The target is a ribotoxin from the fungal group Dikarya: MHAFQSLCYLLLAVSAAAAPLNDALNQSETPALEVRDKTLVCKNTGGNIEISQNKAEGNIHAAPATKGGTKSGYPHEYKNLADGDKKNIVWPNKNCNAKDVTLLEFPVFKDGHLFEYDQKKPADKTKIGPVRGVFTYPHKDFCGVMAHTEKDNKGNFALCQ

The starting design is a minibinder of 67 residues: QEKEFKSKEDKEDYESLKRSTQKHYERYLQMKAEYDSGKLSPKDRKKYEKILRDMEGIIREFLQKLQ

A model of the two together, with the target as the first chain:
């Protein structure tokens, strides 16, 4: 972990020197760890969207656990309701299905970039996109990824699998 | 150093990725400090180990894209 931190400081503080980064990683004392990832498929009439679960989880941890207090309004509460007081989504994480749970939603993207939650919400809805990471307030238990099912951020949310 | 871009959109994407990387790294350092404090419960320590490992992988990937 120490070599990783030193490398990140170098690259973020100066113009990126990717060749020295590759050399440093090859000489790192950090064990080579295989990080397992799951590709989640979000069905959408405008074309299916593939989301890295690890990147979505990373975004959630980089975002604040707030109920709409940021400049963009994200993260904010997701009620998870369908007609007749039924749950819209049954989450694979049981903590997210608890009766009194508070869920937050946060925009996530295929390329894994962080939604700029500390800026005014963009007028261009494509910069928000249809996909949301969902997690518990305030503990940030990951629930899953959901997406609008229709073009132009329309349609109900469905679980990405 | 000065980086050339093919379009305004490509420059904006690069700068956005750079800011994303900076925010991931800032959060990583905060969580790493909490982990290293020795005050986490055994359950939270295991949770943090997965989170920190995943964040390192994401940050490495982003740094490669920023070259």

Two binder helices lie across a site of mixed chemistry. One part is largely hydrophobic and includes target F4, C8, L11, L12 and L25. Another offers target H61 and A62 along with the charged K55 and E57, and a target loop adds G112, H113, L114, E116 and D118. All structures and outcomes here are computed, and no affinity has been measured. Each round makes a swap in the incumbent, the best binder so far, and compares the variant with it.

Round 1 tries Q22Y in helix 1, where the glutamine rests against target L12. Predicted affinity is about the same, so the starting design remains the incumbent. The tyrosine only grazes target L11, and the pose shifts. Binder R60 gains contact with target N26, while some packing on target F4, C8 and L11 is lost. The larger ring seems to rearrange contacts without a net benefit.

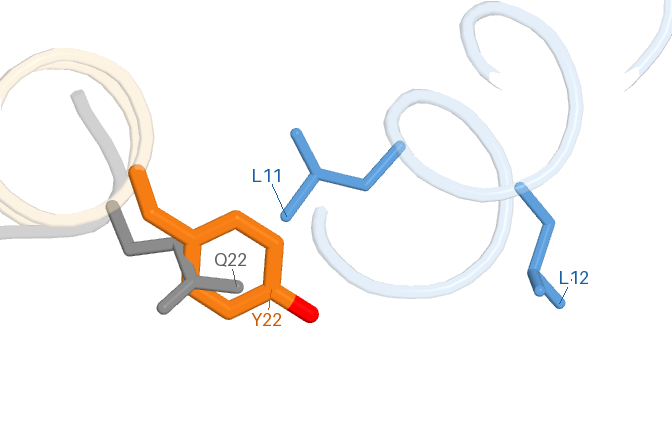
Q22Y beside target L11 and L12, with the old side chain in gray, the new one in orange and target residues in blue. Each close-up shows one of several predicted models, with close polar atoms joined by dashes; the discussion ignores those that don't recur across predictions.

Round 2 makes I59L in helix 2, at an isoleucine that sits against target F4. The modelled interaction gets weaker, and I59 stays. The variant has no reliable pose from which to read contacts. Leucine is the same size as isoleucine but branches farther from the backbone, so shape may matter here beyond hydrophobicity.

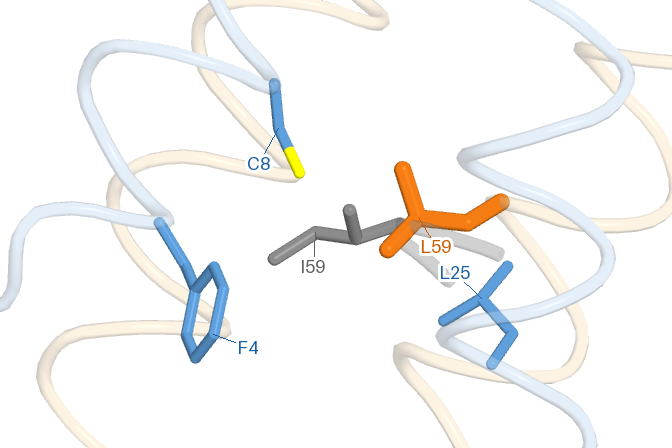
I59L with target F4, C8 and L25.

In round 3, I51Q replaces a helix 2 isoleucine that leans on target H61. Predicted binding is weaker, and the swap is dropped. Glutamine still meets H61, binder M55 now does too, and binder E56 gains a hydrogen bond to target S28. These contacts do not explain the decline, although a polar amide may cover the histidine ring less favorably than a hydrocarbon does.

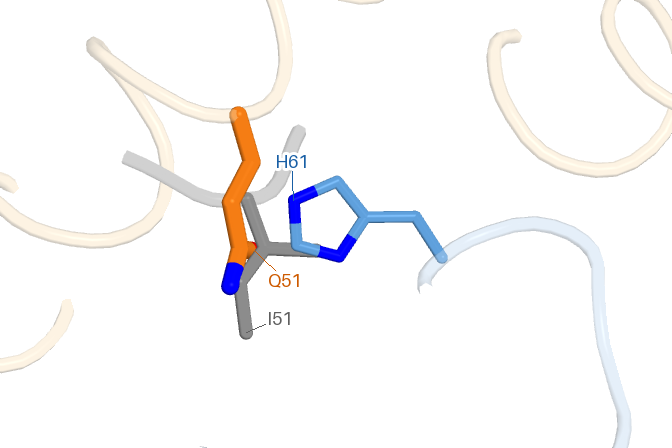
I51Q next to target H61.

Round 4 tests I51H, again changing the isoleucine against target H61. Predicted affinity decreases, and the variant cannot be placed with confidence. Both replacements are more polar than isoleucine and lack its branching near the backbone, which suggests that a compact, nonpolar side chain suits this spot. I51 is retained.

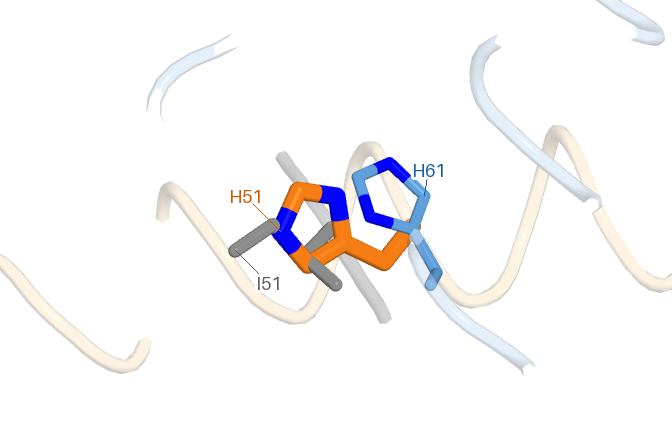
I51H next to target H61.

Round 5 brings E61L to helix 2, where the glutamate forms a salt bridge with target K55. The modelled interface deteriorates sharply, so E61 stays. No dependable pose emerges. Leucine cannot pair with the lysine, and removing the acid may also leave the nearby positive charges of binder K65 and target K55 less well balanced.

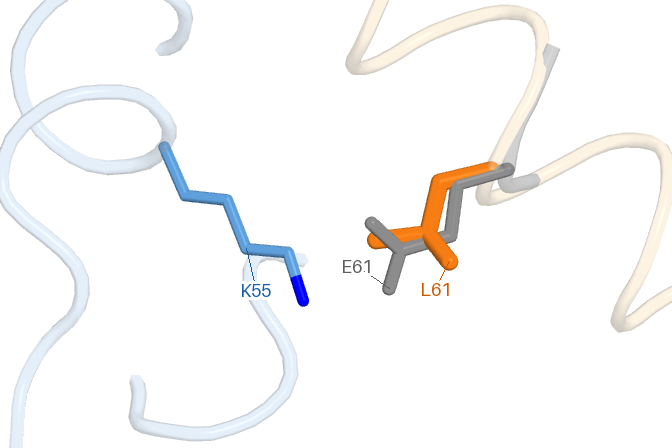
E61L near target K55, with the variant laid onto the earlier design's pose.

Round 6 examines R53W, at a helix 2 arginine lying along target L33 and V35. Predicted binding is essentially unchanged, and the incumbent stands. Tryptophan keeps only the V35 contact. Elsewhere the binder gains contacts with target L25, S28 and N54 and loses some with target F4, L11 and L12, so the changes plausibly cancel.

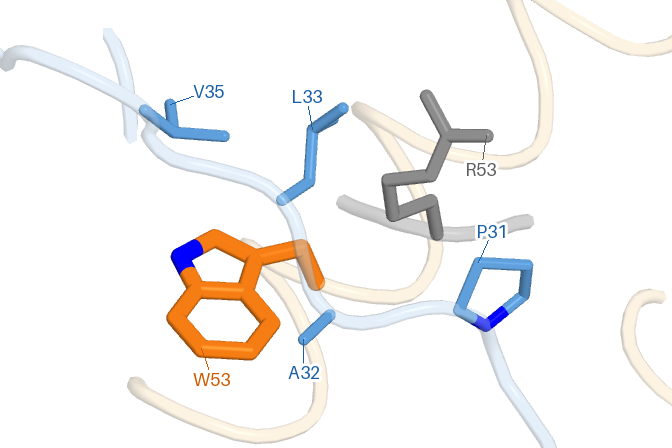
R53W with target P31, A32, L33 and V35.

In round 7 the swap is Y28N, at a helix 1 tyrosine that presses against target F4. The modelled interaction gets weaker, and Y28 is kept. Asparagine finds no lasting partner, and the pose shifts. Contacts form with target N54 and H113, but binder Y25 loses target C8 and L12, and binder E56 loses target F4. The aromatic ring probably helps seat the binder on the hydrophobic patch.

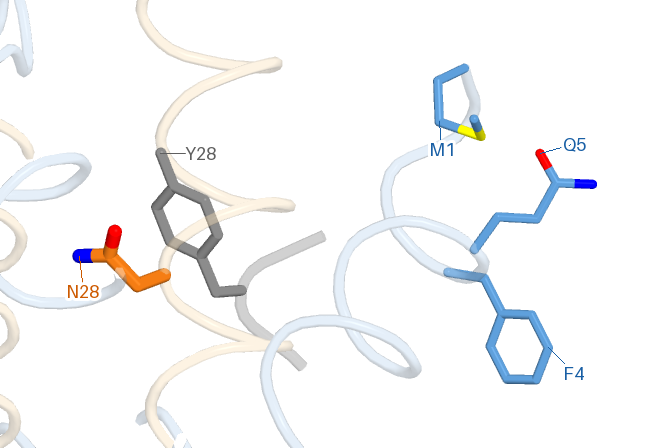
Y28N with target M1, F4 and Q5.

Round 8 tries K23R in helix 1. The lysine lies against target L114 and forms a salt bridge with target D118. Predicted affinity decreases, leaving the incumbent in place. Arginine preserves both interactions, although binder S20 loses contact with target H113. That small difference is not a clear explanation, but the broader head of arginine may fit this loop less well.

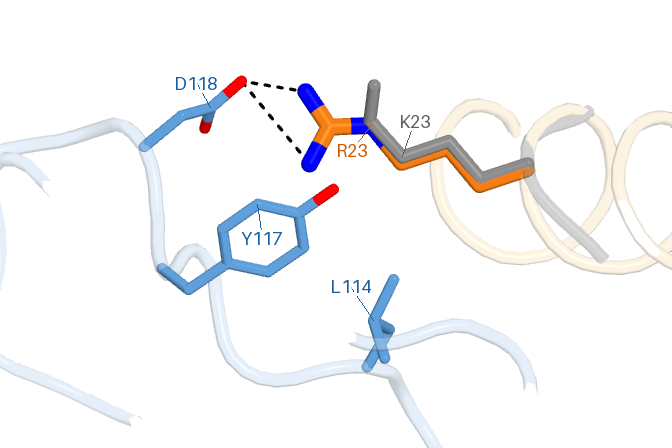
K23R with target L114, Y117 and D118, with the old binder laid onto the new pose.

Round 9 reverses a charge with K65D, at a helix 2 lysine close to the likewise positive target K55. Predicted binding is weaker, and K65 remains. Aspartate makes no persistent target contact. Binder D54 picks up target N54, while binder L63 loses target L11. Removing a repulsion need not create an attraction: the short acid may fail to reach K55, or may be disfavored near target D111.

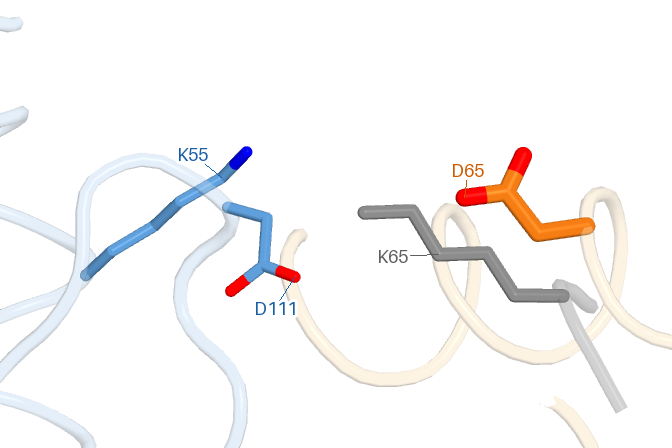
K65D with target K55 and D111.

Round 10 makes F62N in helix 2, where the phenylalanine rests on target G112. Predicted affinity increases greatly, and this variant becomes the incumbent. Asparagine only brushes target D111, G112 and H113, but the pose shifts and helix 1 gains contacts. Binder D13 forms a salt bridge with target K127, while binder S16 hydrogen bonds to target E116 and binder R19 packs against it. In exchange, binder S20 loses its packing on target H113 and L114, and binder Y25 loses target L12. A likely reading is that the bulky ring prevents a better seating against this loop, which the smaller, polar residue allows.

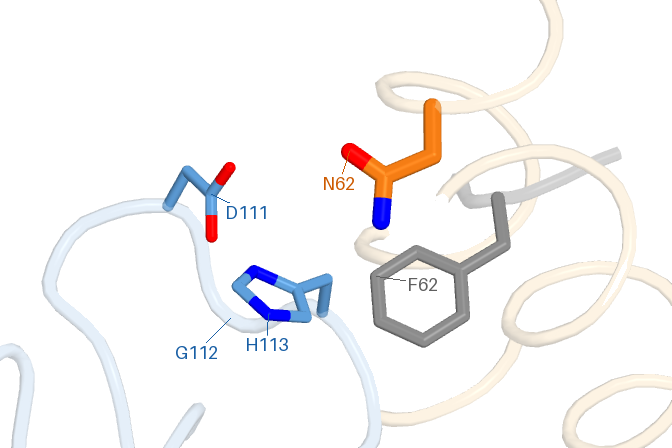
F62N beside target D111, G112 and H113.

With F62N carried forward, round 11 tests M55L, at a helix 2 methionine in only light contact with target G58 and A62. The modelled interaction gets much weaker, and M55 stays. The variant's placement is uncertain. A flexible, unbranched methionine may fit beside these small target residues where a forked leucine cannot, so sparse contacts need not mean that a position is free to change.

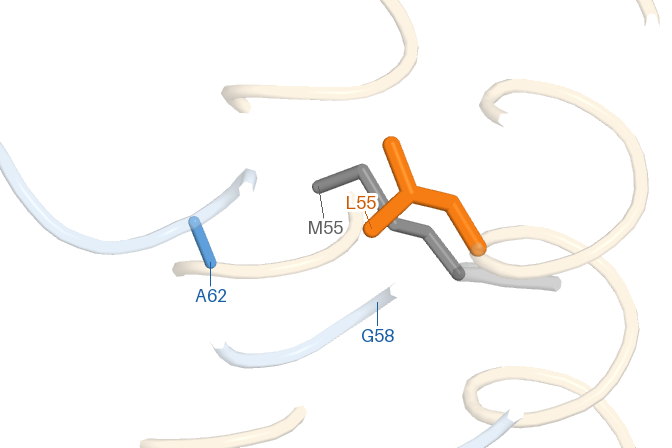
M55L with target G58 and A62.

Round 12 turns to R60Q in helix 2. The arginine lies against target L25 and hydrogen bonds both to its backbone and to target N26. Predicted affinity holds about level, and the swap is not adopted. Glutamine keeps the packing on L25 without either hydrogen bond. Those bonds apparently add little, perhaps because water can satisfy the same groups.

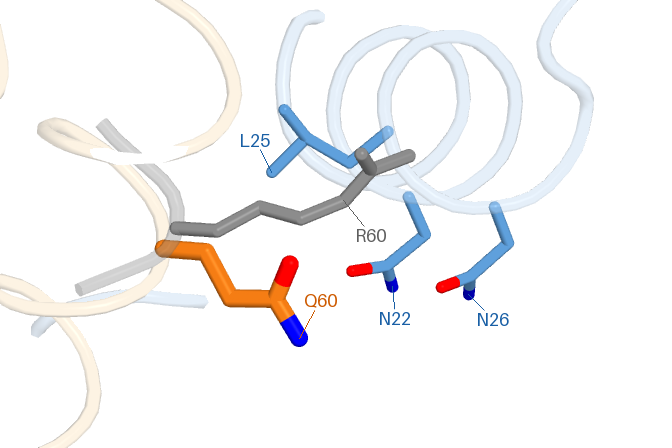
R60Q with target N22, L25 and N26.

Round 13 tries K23H. In the present incumbent, this lysine runs along target L114 and Y117 and pairs with target D118. Predicted binding is far weaker, so K23 is retained, and the variant yields no trustworthy pose. Histidine is shorter and mostly uncharged. Since arginine also falls short despite keeping the charge, the position seems to favor lysine's combination of reach, charge and slender shape.

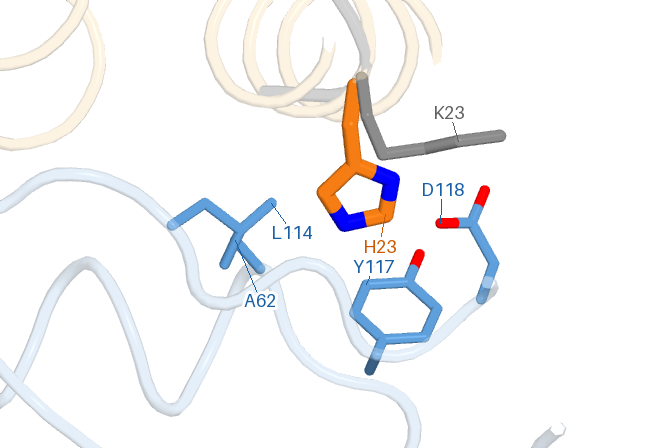
K23H with target A62, L114, Y117 and D118, with the variant laid onto the earlier design's pose.

In round 14, H24I replaces a helix 1 histidine that contacts target L114. The modelled interface deteriorates markedly, and H24 stays. Without a reliable pose the cause is open, but isoleucine's branched bulk may fit poorly in a space occupied by a flat, polar ring. A leucine on the target does not guarantee that a more hydrophobic partner will help.

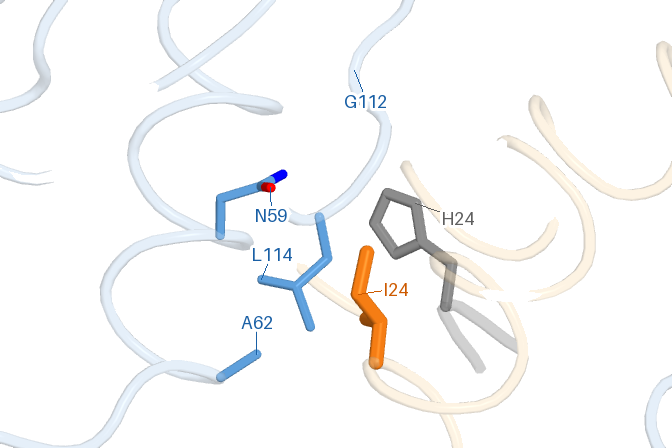
H24I with target N59, A62, G112 and L114.

Round 15 makes L63F in helix 2, where the leucine now sits against target L21. Predicted affinity increases, making F62N+L63F the incumbent. Phenylalanine contacts the same L21, and the salt bridge between binder E61 and target K55 is lost. The contacts alone do not explain the gain, though the larger ring may cover more hydrophobic surface. The result also suggests that the cost of E61L involves more than that salt bridge.

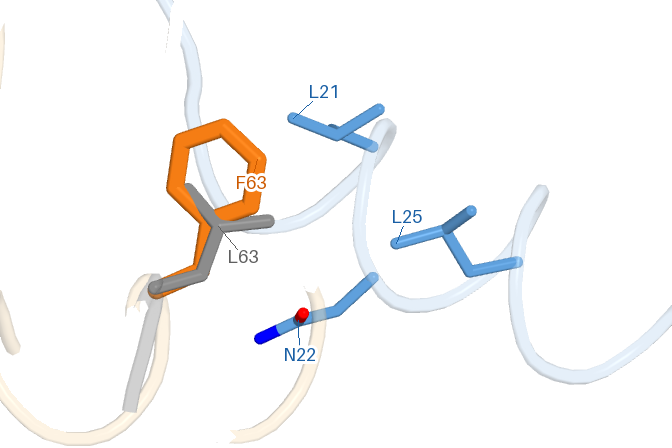
L63F with target L21, N22 and L25.

Round 16 tests M31Y, at a helix 1 methionine that touches target H61. The modelled interaction gets stronger, and the swap joins the incumbent. Tyrosine keeps the packing on H61 and adds a hydrogen bond to its backbone. As the pose shifts, binder H24 meets target A62, binder I58 meets target G58, and binder E61 regains its salt bridge with target K55. Tyrosine probably helps by offering both a broad ring and a hydroxyl, although the shift may contribute too.

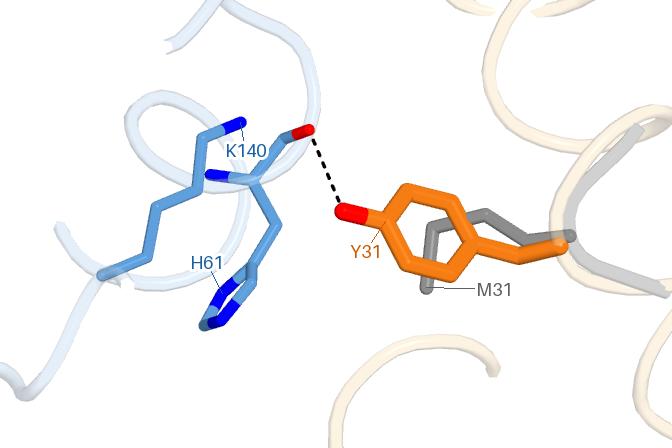
M31Y with target H61 and K140, with the old binder laid onto the new pose.

The best design overall is M31Y+F62N+L63F. Its interface is modelled with confidence, and its predicted binding is far stronger than that of the starting design.

Its sequence is: QEKEFKSKEDKEDYESLKRSTQKHYERYLQYKAEYDSGKLSPKDRKKYEKILRDMEGIIRENFQKLQ

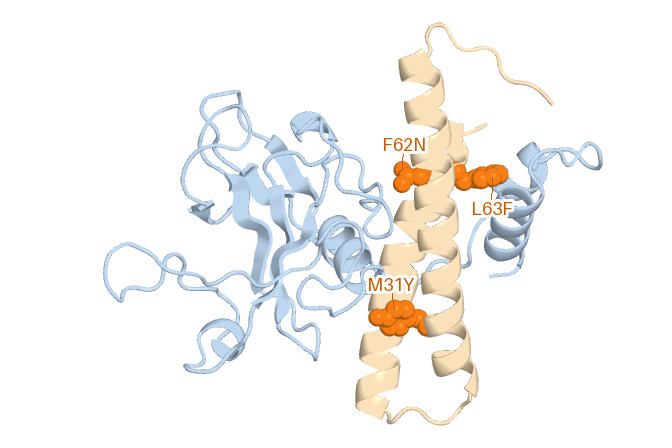
The whole final complex, with the target in pale blue, the binder in pale orange and the side chains of M31Y+F62N+L63F as orange spheres.

On this target's hydrophobic patch, the predictions favor aromatic and well-fitted aliphatic side chains. Binder Y28 and I59 meet target F4, binder Y25 covers target C8 and L12, and in the final pose binder F63 reaches target L7, L11 and L21. Around target H61 and A62, they favor a nonpolar isoleucine at binder position 51, a flexible methionine at 55, histidine at 24, and a tyrosine at 31 that can both pack and hydrogen bond.

On the polar parts of the site, the predictions favor complementary partners: binder K23 for target D118, binder S16 and R19 for target E116, binder D13 for target K127, and binder E61 for target K55. Binder K65 also pairs with target D111 in the final model. Binder position 62, facing the loop at target G112, does better with a small, polar asparagine than with a bulky phenylalanine.

The predictions argue against polar replacements at binder position 51, losing the ring at 28, removing the acid at 61 and reversing the charge at 65. Even the conservative swaps I59L, M55L and K23R weaken predicted binding, so side-chain shape appears to matter alongside chemical class. Binder positions 22, 53 and 60 tolerate the swaps tried, with no predicted gain.